# Fitting a minibinder to the hydrolase BaeB

The target is BaeB from Eubacteriales, annotated as a putative zinc-dependent hydrolase of polyketide biosynthesis. The sequence used here may cover just one domain.

Target sequence: MQIKRIPAGVYATNCYILMDEGTKEAAVIDPGGEADNLIKAAKDMGAKVKYILLTHGHADHTGAAVQLKKEFTAPIYINEQDYKLINNGEFMYGDIVESVDKYINEGDTFILGSMQIKCILTPGHTPGGVCFIVNDKVFTGDTLFAGSIGRTDLAGGDFETIIKSIKEKLMELPDHMRVLPGHGLESNIGREKMYNPFL

The binder is a helical miniprotein of 82 residues.

Starting sequence: MARKIIRLLLRVAKQDENKKDKQILLNLTQMFSYAIMFGESPEEFKEEFKEYMKKKGYDPKDFREIIENFLKKLKEELKKEQ

Computed backbone of the complex, before any changes:
Amino acid sequence: MQIKRIPAGVYATNCYILMDEGTKEAAVIDPGGEADNLIKAAKDMGAKVKYILLTHGHADHTGAAVQLKKEFTAPIYINEQDYKLINNGEFMYGDIVESVDKYINEGDTFILGSMQIKCILTPGHTPGGVCFIVNDKVFTGDTLFAGSIGRTDLAGGDFETIIKSIKEKLMELPDHMRVLPGHGLESNIGREKMYNPFL
Amino acid sequence: MARKIIRLLLRVAKQDENKKDKQILLNLTQMFSYAIMFGESPEEFKEEFKEYMKKKGYDPKDFREIIENFLKKLKEELKKEQ
């Protein structure tokens, strides 16, 4: 498995390109902006982009999704609750209402050659927030950060909900699992369990 | 160091019996944690918090009272840790 982390846009949103090295099948997680740069990076890897996966519906995680869909002819996936907020034009949410292809839910899987991406629901930052699990890695979007958690003051956010999601869905993962967040540096479950002040 | 401060802020915020004030203080603590994570200046943090309070429709007088009470409780918790 090859992973490329590409911070993009004003908030340095971590876009992740995951590729199965054998098949070159790839997923793009949270293409937040700078679409030409993301497209170049995917092509330089030799990636056959099969999925565009959104952890949640905020604008800084969705901003290049339509351009990548057009370039790679790859479907865009998001949870329906966040699609509703996008469709309503909610502040800080993206503008991809006409381009979302499929909804994702708890337990959905996405195949990249020999690898399987699994979706888990982690509401709280947004009502449709999700994480993606692949091997020893969890892509947490804006649910869990190194030393912090997602803000809950925007539309659809709830503090008690995000704490419940993290404790019940993420802290139950093995301690060695790597945390690949939507912003900032990588961590692991064990470190966040021990040191994250919100937990 | 920031971890210890955030834990203290959360502990004090959770003690507030007024549910509305508690929610404000929890949001303030999250915004502070974000400011640390993104390297925001004190001025940037102050402006972001002012916008939050404005959007929630809180009176500046009520905001001052909430913060003054929070700081009083924080000082009391700091004495216990000494």

The site is made mostly of loops. One stretch of the target runs from Phe145 through Ser148, Arg151 and Thr152 to Asp153, with Phe159 nearby, while Tyr195, Pro197 and Phe198 lie at the C-terminal end. The binder's first helix rests on those terminal residues, and its second and third helices meet the longer stretch.

Nothing here has been assayed: the structures and all effects on binding are a model's predictions. Each mutant is built on the best design so far, called the template, and compared with it.

## The end of helix 2 and the face of helix 1

The first mutant, F38G, leaves predicted binding about the same. The binder's Phe38, on helix 2, lies against the target's His183, whereas glycine has no side chain and keeps no steady contact. Binder Tyr34 also loses touch with target Gly150. The ring seems to contribute little, and the starting design remains the template.

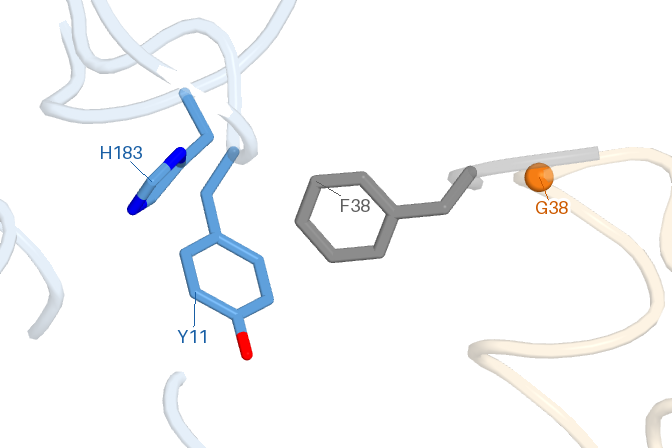
The F38G replacement near target Tyr11 and His183, with the old side chain in gray, the new residue in orange and target residues in blue. Each close-up shows one of several predicted models, with close polar atoms joined by dashes; the text counts only contacts that most of the models share.

L10M, on helix 1, is also neutral in the prediction. Leucine touches both Pro197 and Phe198 of the target, and methionine reaches only Phe198. Staying greasy may be enough here, but the replacement is not kept.

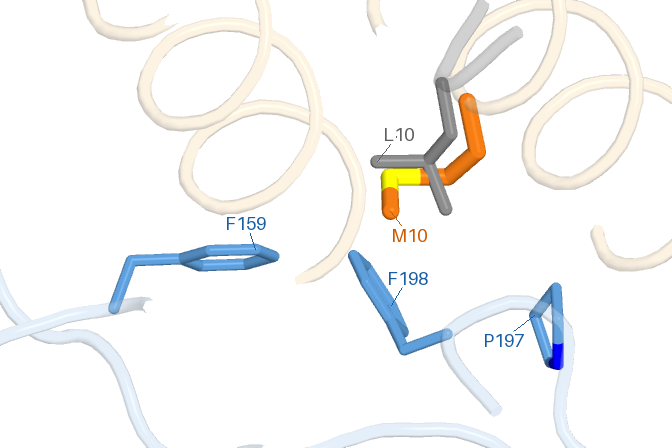
L10M beside target Phe159, Pro197 and Phe198.

R3V makes little difference to the calculation. The binder's Arg3, at the start of helix 1, leans on target Tyr195. The model cannot place the valine version reliably, so contacts offer no explanation and the tie deserves caution. Arginine stays.

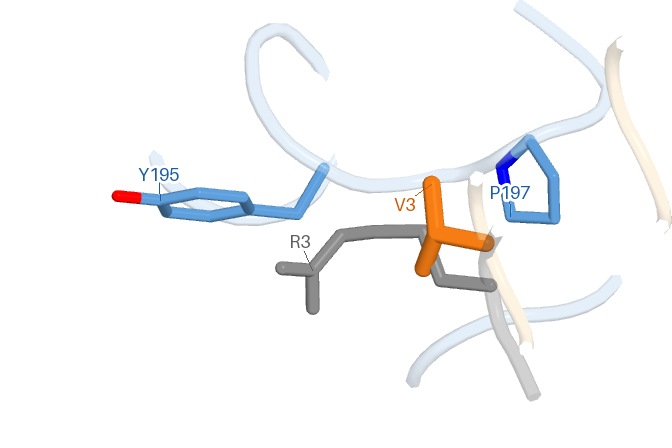
R3V with target Tyr195 and Pro197.

## Helix 2 against the Thr152 loop

Q30E and F38M together give a predicted gain. The binder's Gln30 hydrogen-bonds to target Thr152 and the backbone of Gly150, while touching Phe159 and Phe198. Glu30 bonds to both the side chain and backbone of Thr152 and rests against Arg151 and Phe159. Met38 keeps the His183 contact and adds target Tyr11.

Elsewhere, binder Asn27 and Met31 now meet target Asp153, while Tyr34 loses its Gly150 contact and its bond to the Arg151 backbone. This mutant alone cannot apportion the credit, and both replacements enter the template.

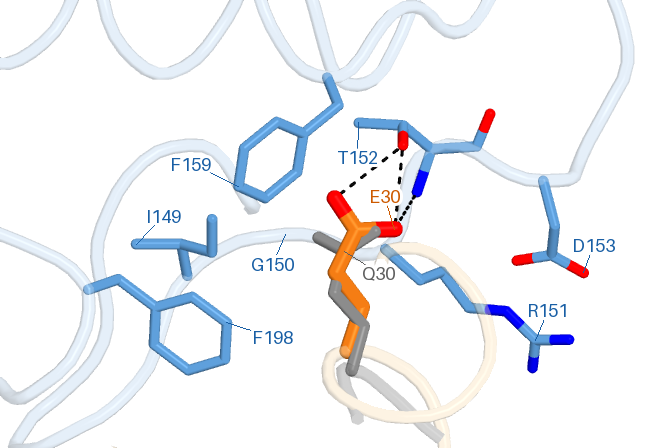
Q30E among target residues Ile149 to Asp153, Phe159 and Phe198.

E30K is predicted to weaken binding sharply and is discarded. Glutamate accepts hydrogen bonds from the target's Thr152, which lysine's ammonium group cannot do, and the new positive charge could land near Arg151. These are inferences, since the mutant yields no trustworthy arrangement.

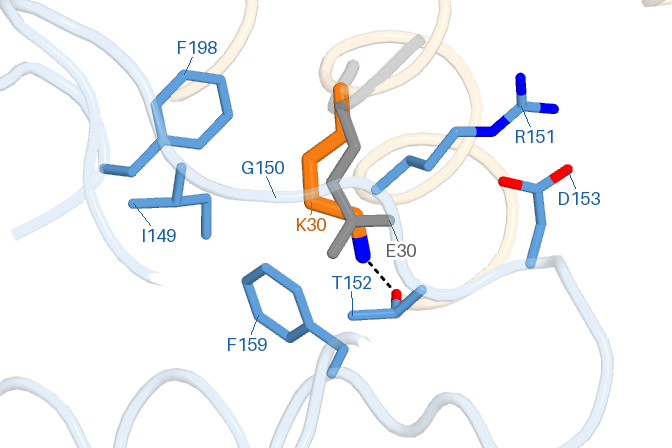
E30K and the target's Gly150, Arg151, Thr152, Asp153 and Phe159.

Returning to glutamine with E30Q comes out behind in the prediction. Gln30 touches a broad patch, including target Ile149 and Phe198, and bonds to the backbone at Gly150 and Thr152, but it gives up the bond to the Thr152 side chain. Binder Asn27 and Thr29 also lose their respective contacts with Asp153 and Phe198. Because Met38 is unchanged, this isolates an advantage for glutamate over glutamine, and Glu30 stays.

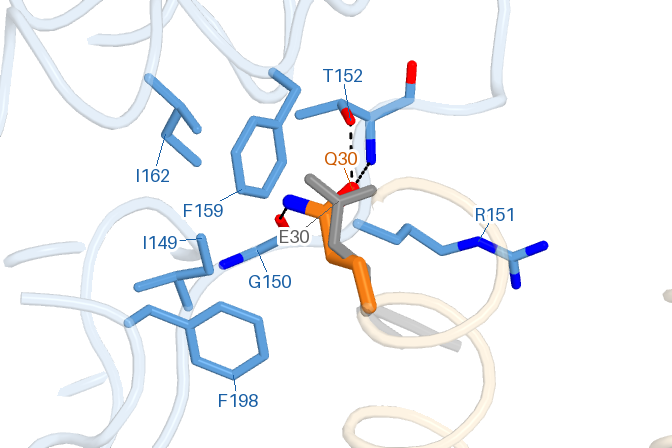
E30Q near target Ile149, Gly150, Arg151, Thr152, Phe159 and Phe198.

## Along the target's aromatic residues

The pair R3H and L26W brings a large predicted loss. In the template, binder Arg3 lies on target Tyr195 and Pro197, and Leu26 of helix 2 sits against Phe159. Neither new side chain can be placed with confidence. Tryptophan may be too bulky, but histidine could share the blame, and both are dropped.

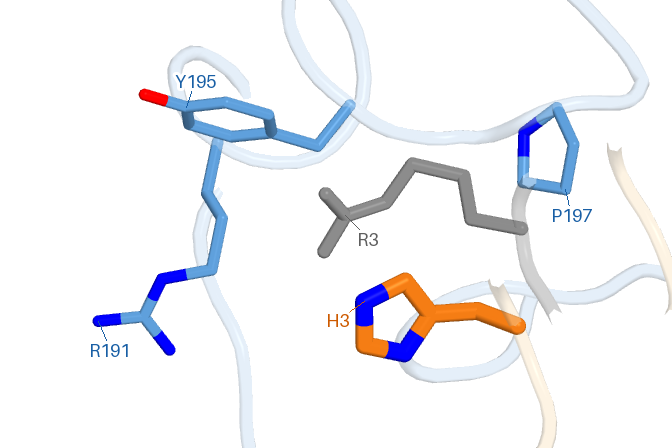
R3H with target Arg191, Tyr195 and Pro197.

S33T is strongly disfavored by the calculation. The binder's Ser33, on helix 2, hydrogen-bonds to target Ser148 and touches Phe198. Threonine retains a hydroxyl but adds a methyl branch next to the backbone. No dependable model of the complex emerges, so crowding is only a plausible cause.

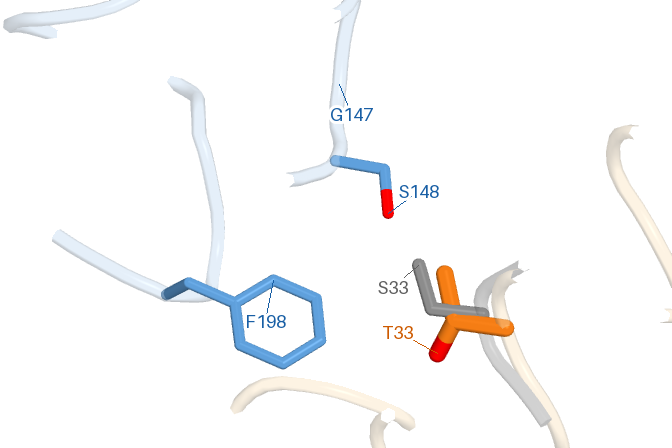
S33T beside target Gly147, Ser148 and Phe198.

With S33Y, predicted binding is again much weaker, and the fit is unresolved. Tyrosine carries its hydroxyl at the far end of a ring, where it is unlikely to reproduce serine's bond to target Ser148. Both results suggest that space beside Phe198 is tight, and the template keeps Ser33.

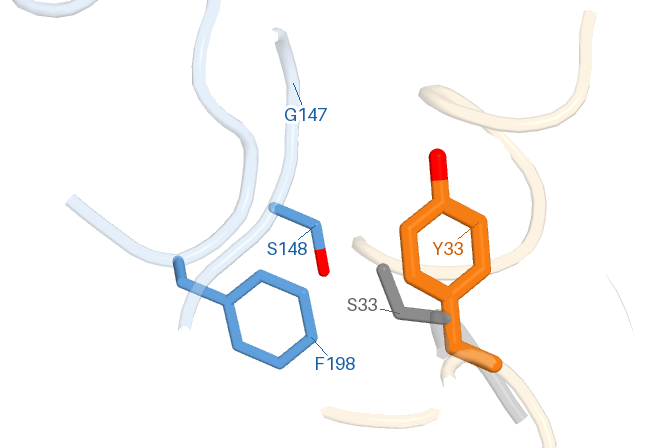
S33Y beside target Gly147, Ser148 and Phe198.

E30D comes out level in the prediction. The shorter acid preserves the bonds to the side chain and backbone of target Thr152, still touches Phe159, and trades Arg151 for Ile149 and Phe198. Binder Leu10 picks up Pro197, while Asn27 and Thr29 lose their contacts. The preserved bonding may explain the tie, and glutamate is retained.

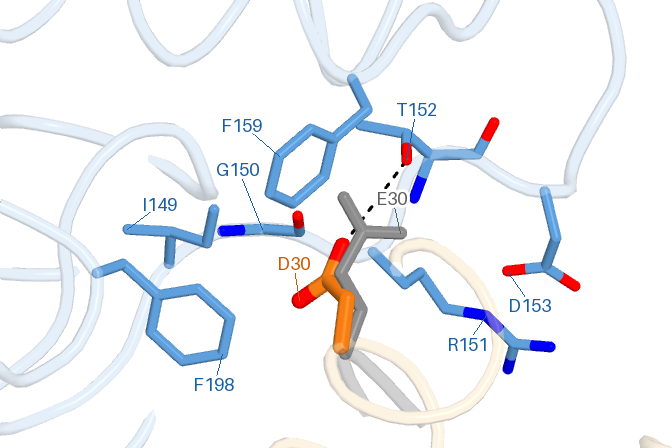
E30D with target Ile149, Arg151, Thr152, Phe159 and Phe198.

L26M is predicted to weaken binding greatly, so the binder keeps Leu26. Leucine presses a compact, branched side chain against target Phe159, whereas methionine is longer and more flexible. The mutant's placement is too uncertain to show what changes, but hydrophobicity alone appears insufficient.

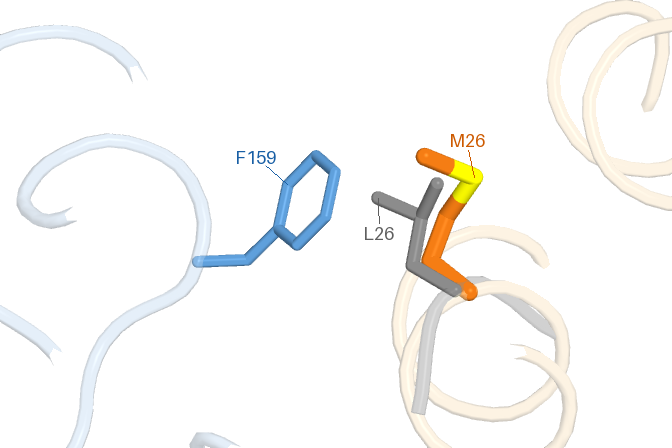
L26M next to target Phe159.

## Around Arg151 and Asp153

K55R, on helix 3, is favored by the calculation and joins the template. The binder's Lys55 simply rests on target Phe91. Arginine keeps that contact and adds a salt bridge to Asp153 and a hydrogen bond to its backbone, helped presumably by its broad guanidinium group.

These bonds seem to outweigh some awkward pairings of like charges: binder Arg55 comes close to target Arg151, and binder Glu30 now sits near target Asp153.

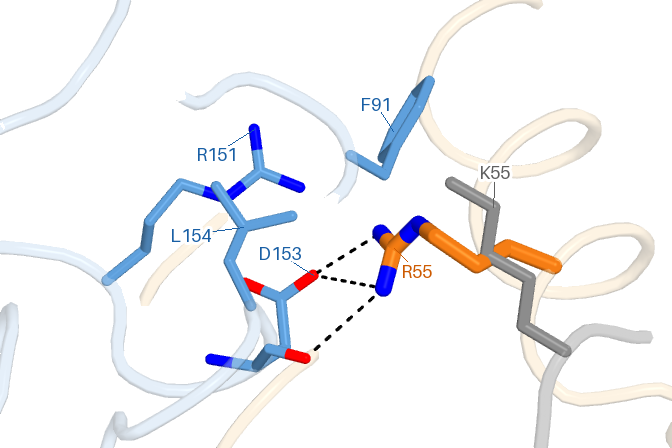
K55R among target Phe91, Arg151, Asp153 and Leu154.

M31I produces a large predicted loss and is set aside. The binder's Met31, on helix 2, only grazes target Arg151 in this template, and the isoleucine version has no reliable placement. Contacts do not explain a loss this size. Branching near the backbone might disturb the binder's own packing.

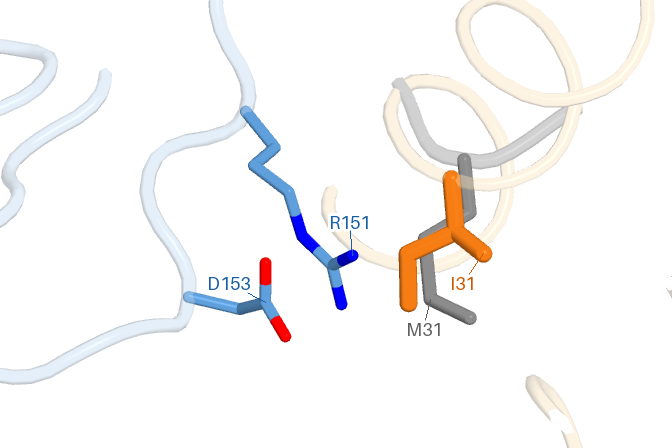
M31I near target Arg151 and Asp153.

E30T is predicted to strengthen binding greatly and becomes the template. Like glutamate, threonine bonds to the side chain and backbone of target Thr152 and touches Arg151 and Phe159. It also reaches Ile149 and Phe198, and removes the negative charge near Asp153. Binder Leu10 gains Phe159, and Tyr34 exchanges Phe145 for Arg151.

Aspartate makes similar contacts without a predicted gain, and neutral glutamine trails glutamate, though both are tested before Arg55 arrives. The likely advantage is therefore a combination: a short, uncharged side chain with a hydroxyl for Thr152 and a methyl suited to the greasy surroundings.

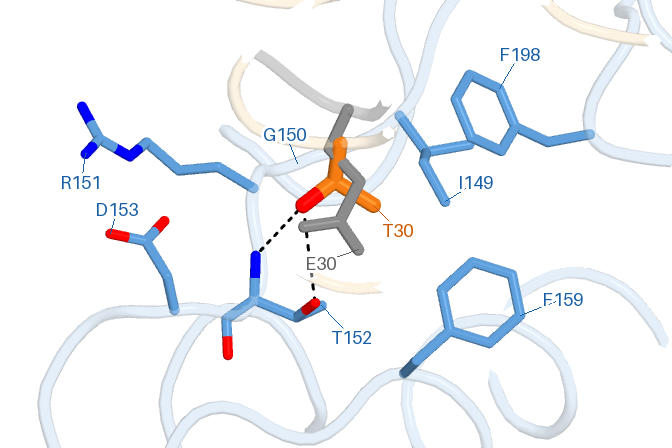
E30T among target residues Ile149 to Asp153, Phe159 and Phe198.

## Beside Phe198 and away from the interface

S33A has no appreciable effect on predicted binding. Alanine loses the binder's hydrogen bond to target Ser148 but still touches Phe198. Set against the threonine and tyrosine results, this suggests that small size matters more than the hydroxyl. Serine remains.

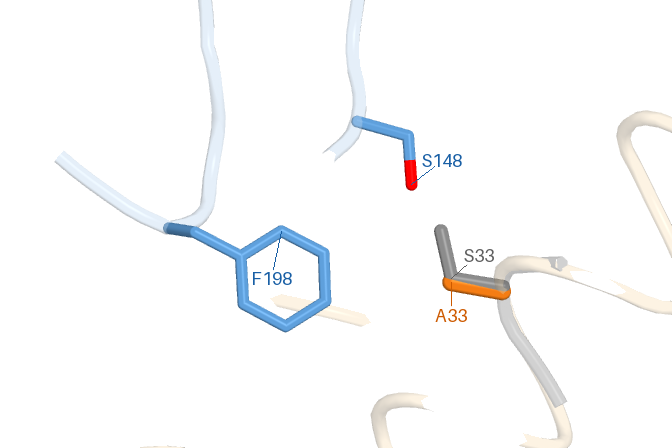
S33A with target Ser148 and Phe198.

R11K combined with E40M neither gains nor loses in the prediction. Binder position 11 is on helix 1 and position 40 is in a loop, and neither holds a steady target contact before or after. That fits the flat result, and neither replacement is adopted.

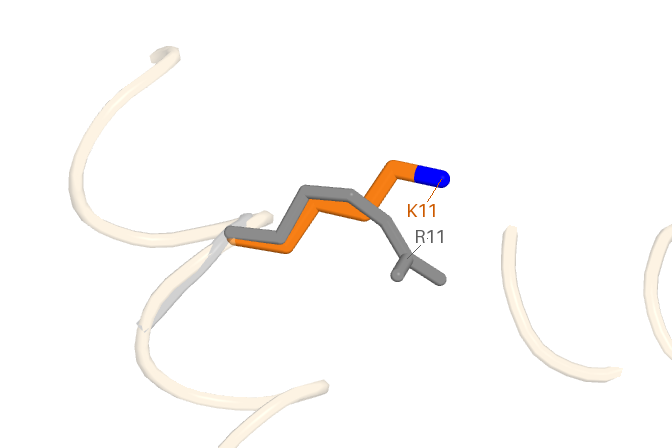
R11K, with no target residue close enough to draw.

L10I leaves predicted binding essentially unchanged. The binder's Leu10 now touches target Phe159 and Phe198, while isoleucine keeps only Phe198. As with methionine, a hydrophobic contact with that ring appears sufficient, and leucine stays.

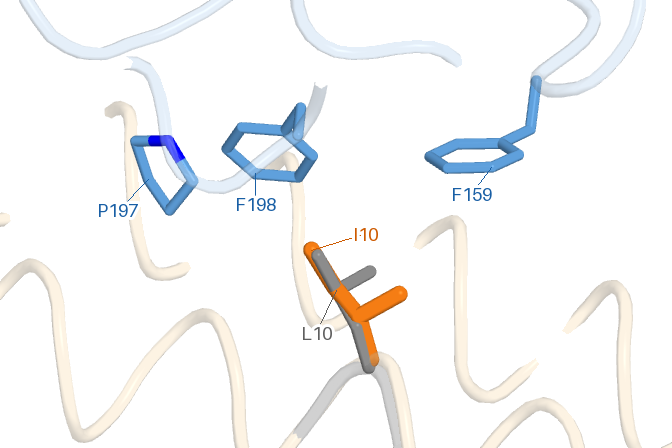
L10I beside target Phe159, Pro197 and Phe198.

## The resulting complex

The best design carries Q30T, F38M and K55R relative to the start. It comes out far ahead of the starting design in the prediction, and its interface is modelled with confidence.

Final sequence: MARKIIRLLLRVAKQDENKKDKQILLNLTTMFSYAIMMGESPEEFKEEFKEYMKRKGYDPKDFREIIENFLKKLKEELKKEQ

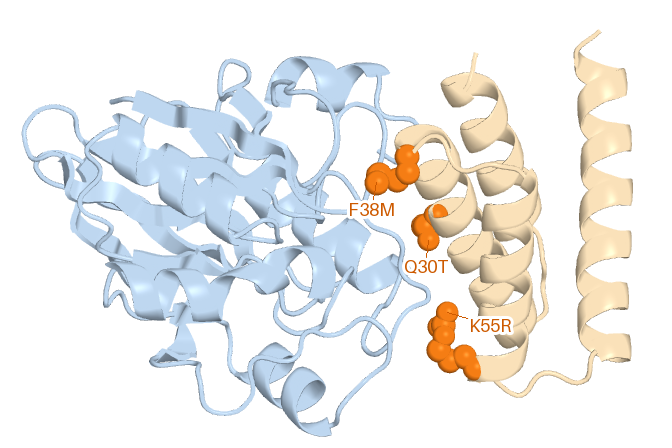
The whole final complex, with the target in pale blue, the binder in pale orange and side chains that differ from the start as orange spheres.

## What BaeB wants from a binder

The predictions favor a binder anchored on the target's Thr152 and Asp153, with hydrophobic cover for Phe159 and Phe198. At binder position 30 they prefer threonine, which offers both hydrogen bonding and close packing. Acids are less favored, glutamine falls behind glutamate, and lysine is the one to avoid most. At position 55 they prefer arginine, which lies on target Phe91 while bonding to Asp153.

Around these anchors, the calculation favors a small residue at binder position 33, serine or alanine, and disfavors threonine and tyrosine. It also favors keeping Leu26 and Met31, where even similar hydrophobic replacements bring large predicted losses. Position 10 accepts leucine, methionine or isoleucine against target Phe198, and position 38 seems forgiving, with no separate benefit established for its methionine.

In the final model, binder Ile6 and Arg7 also cover the target's C-terminal end, Met37 meets Phe145, and Glu48 forms a salt bridge with Arg151. None of these binder positions is varied, so their preferences remain open.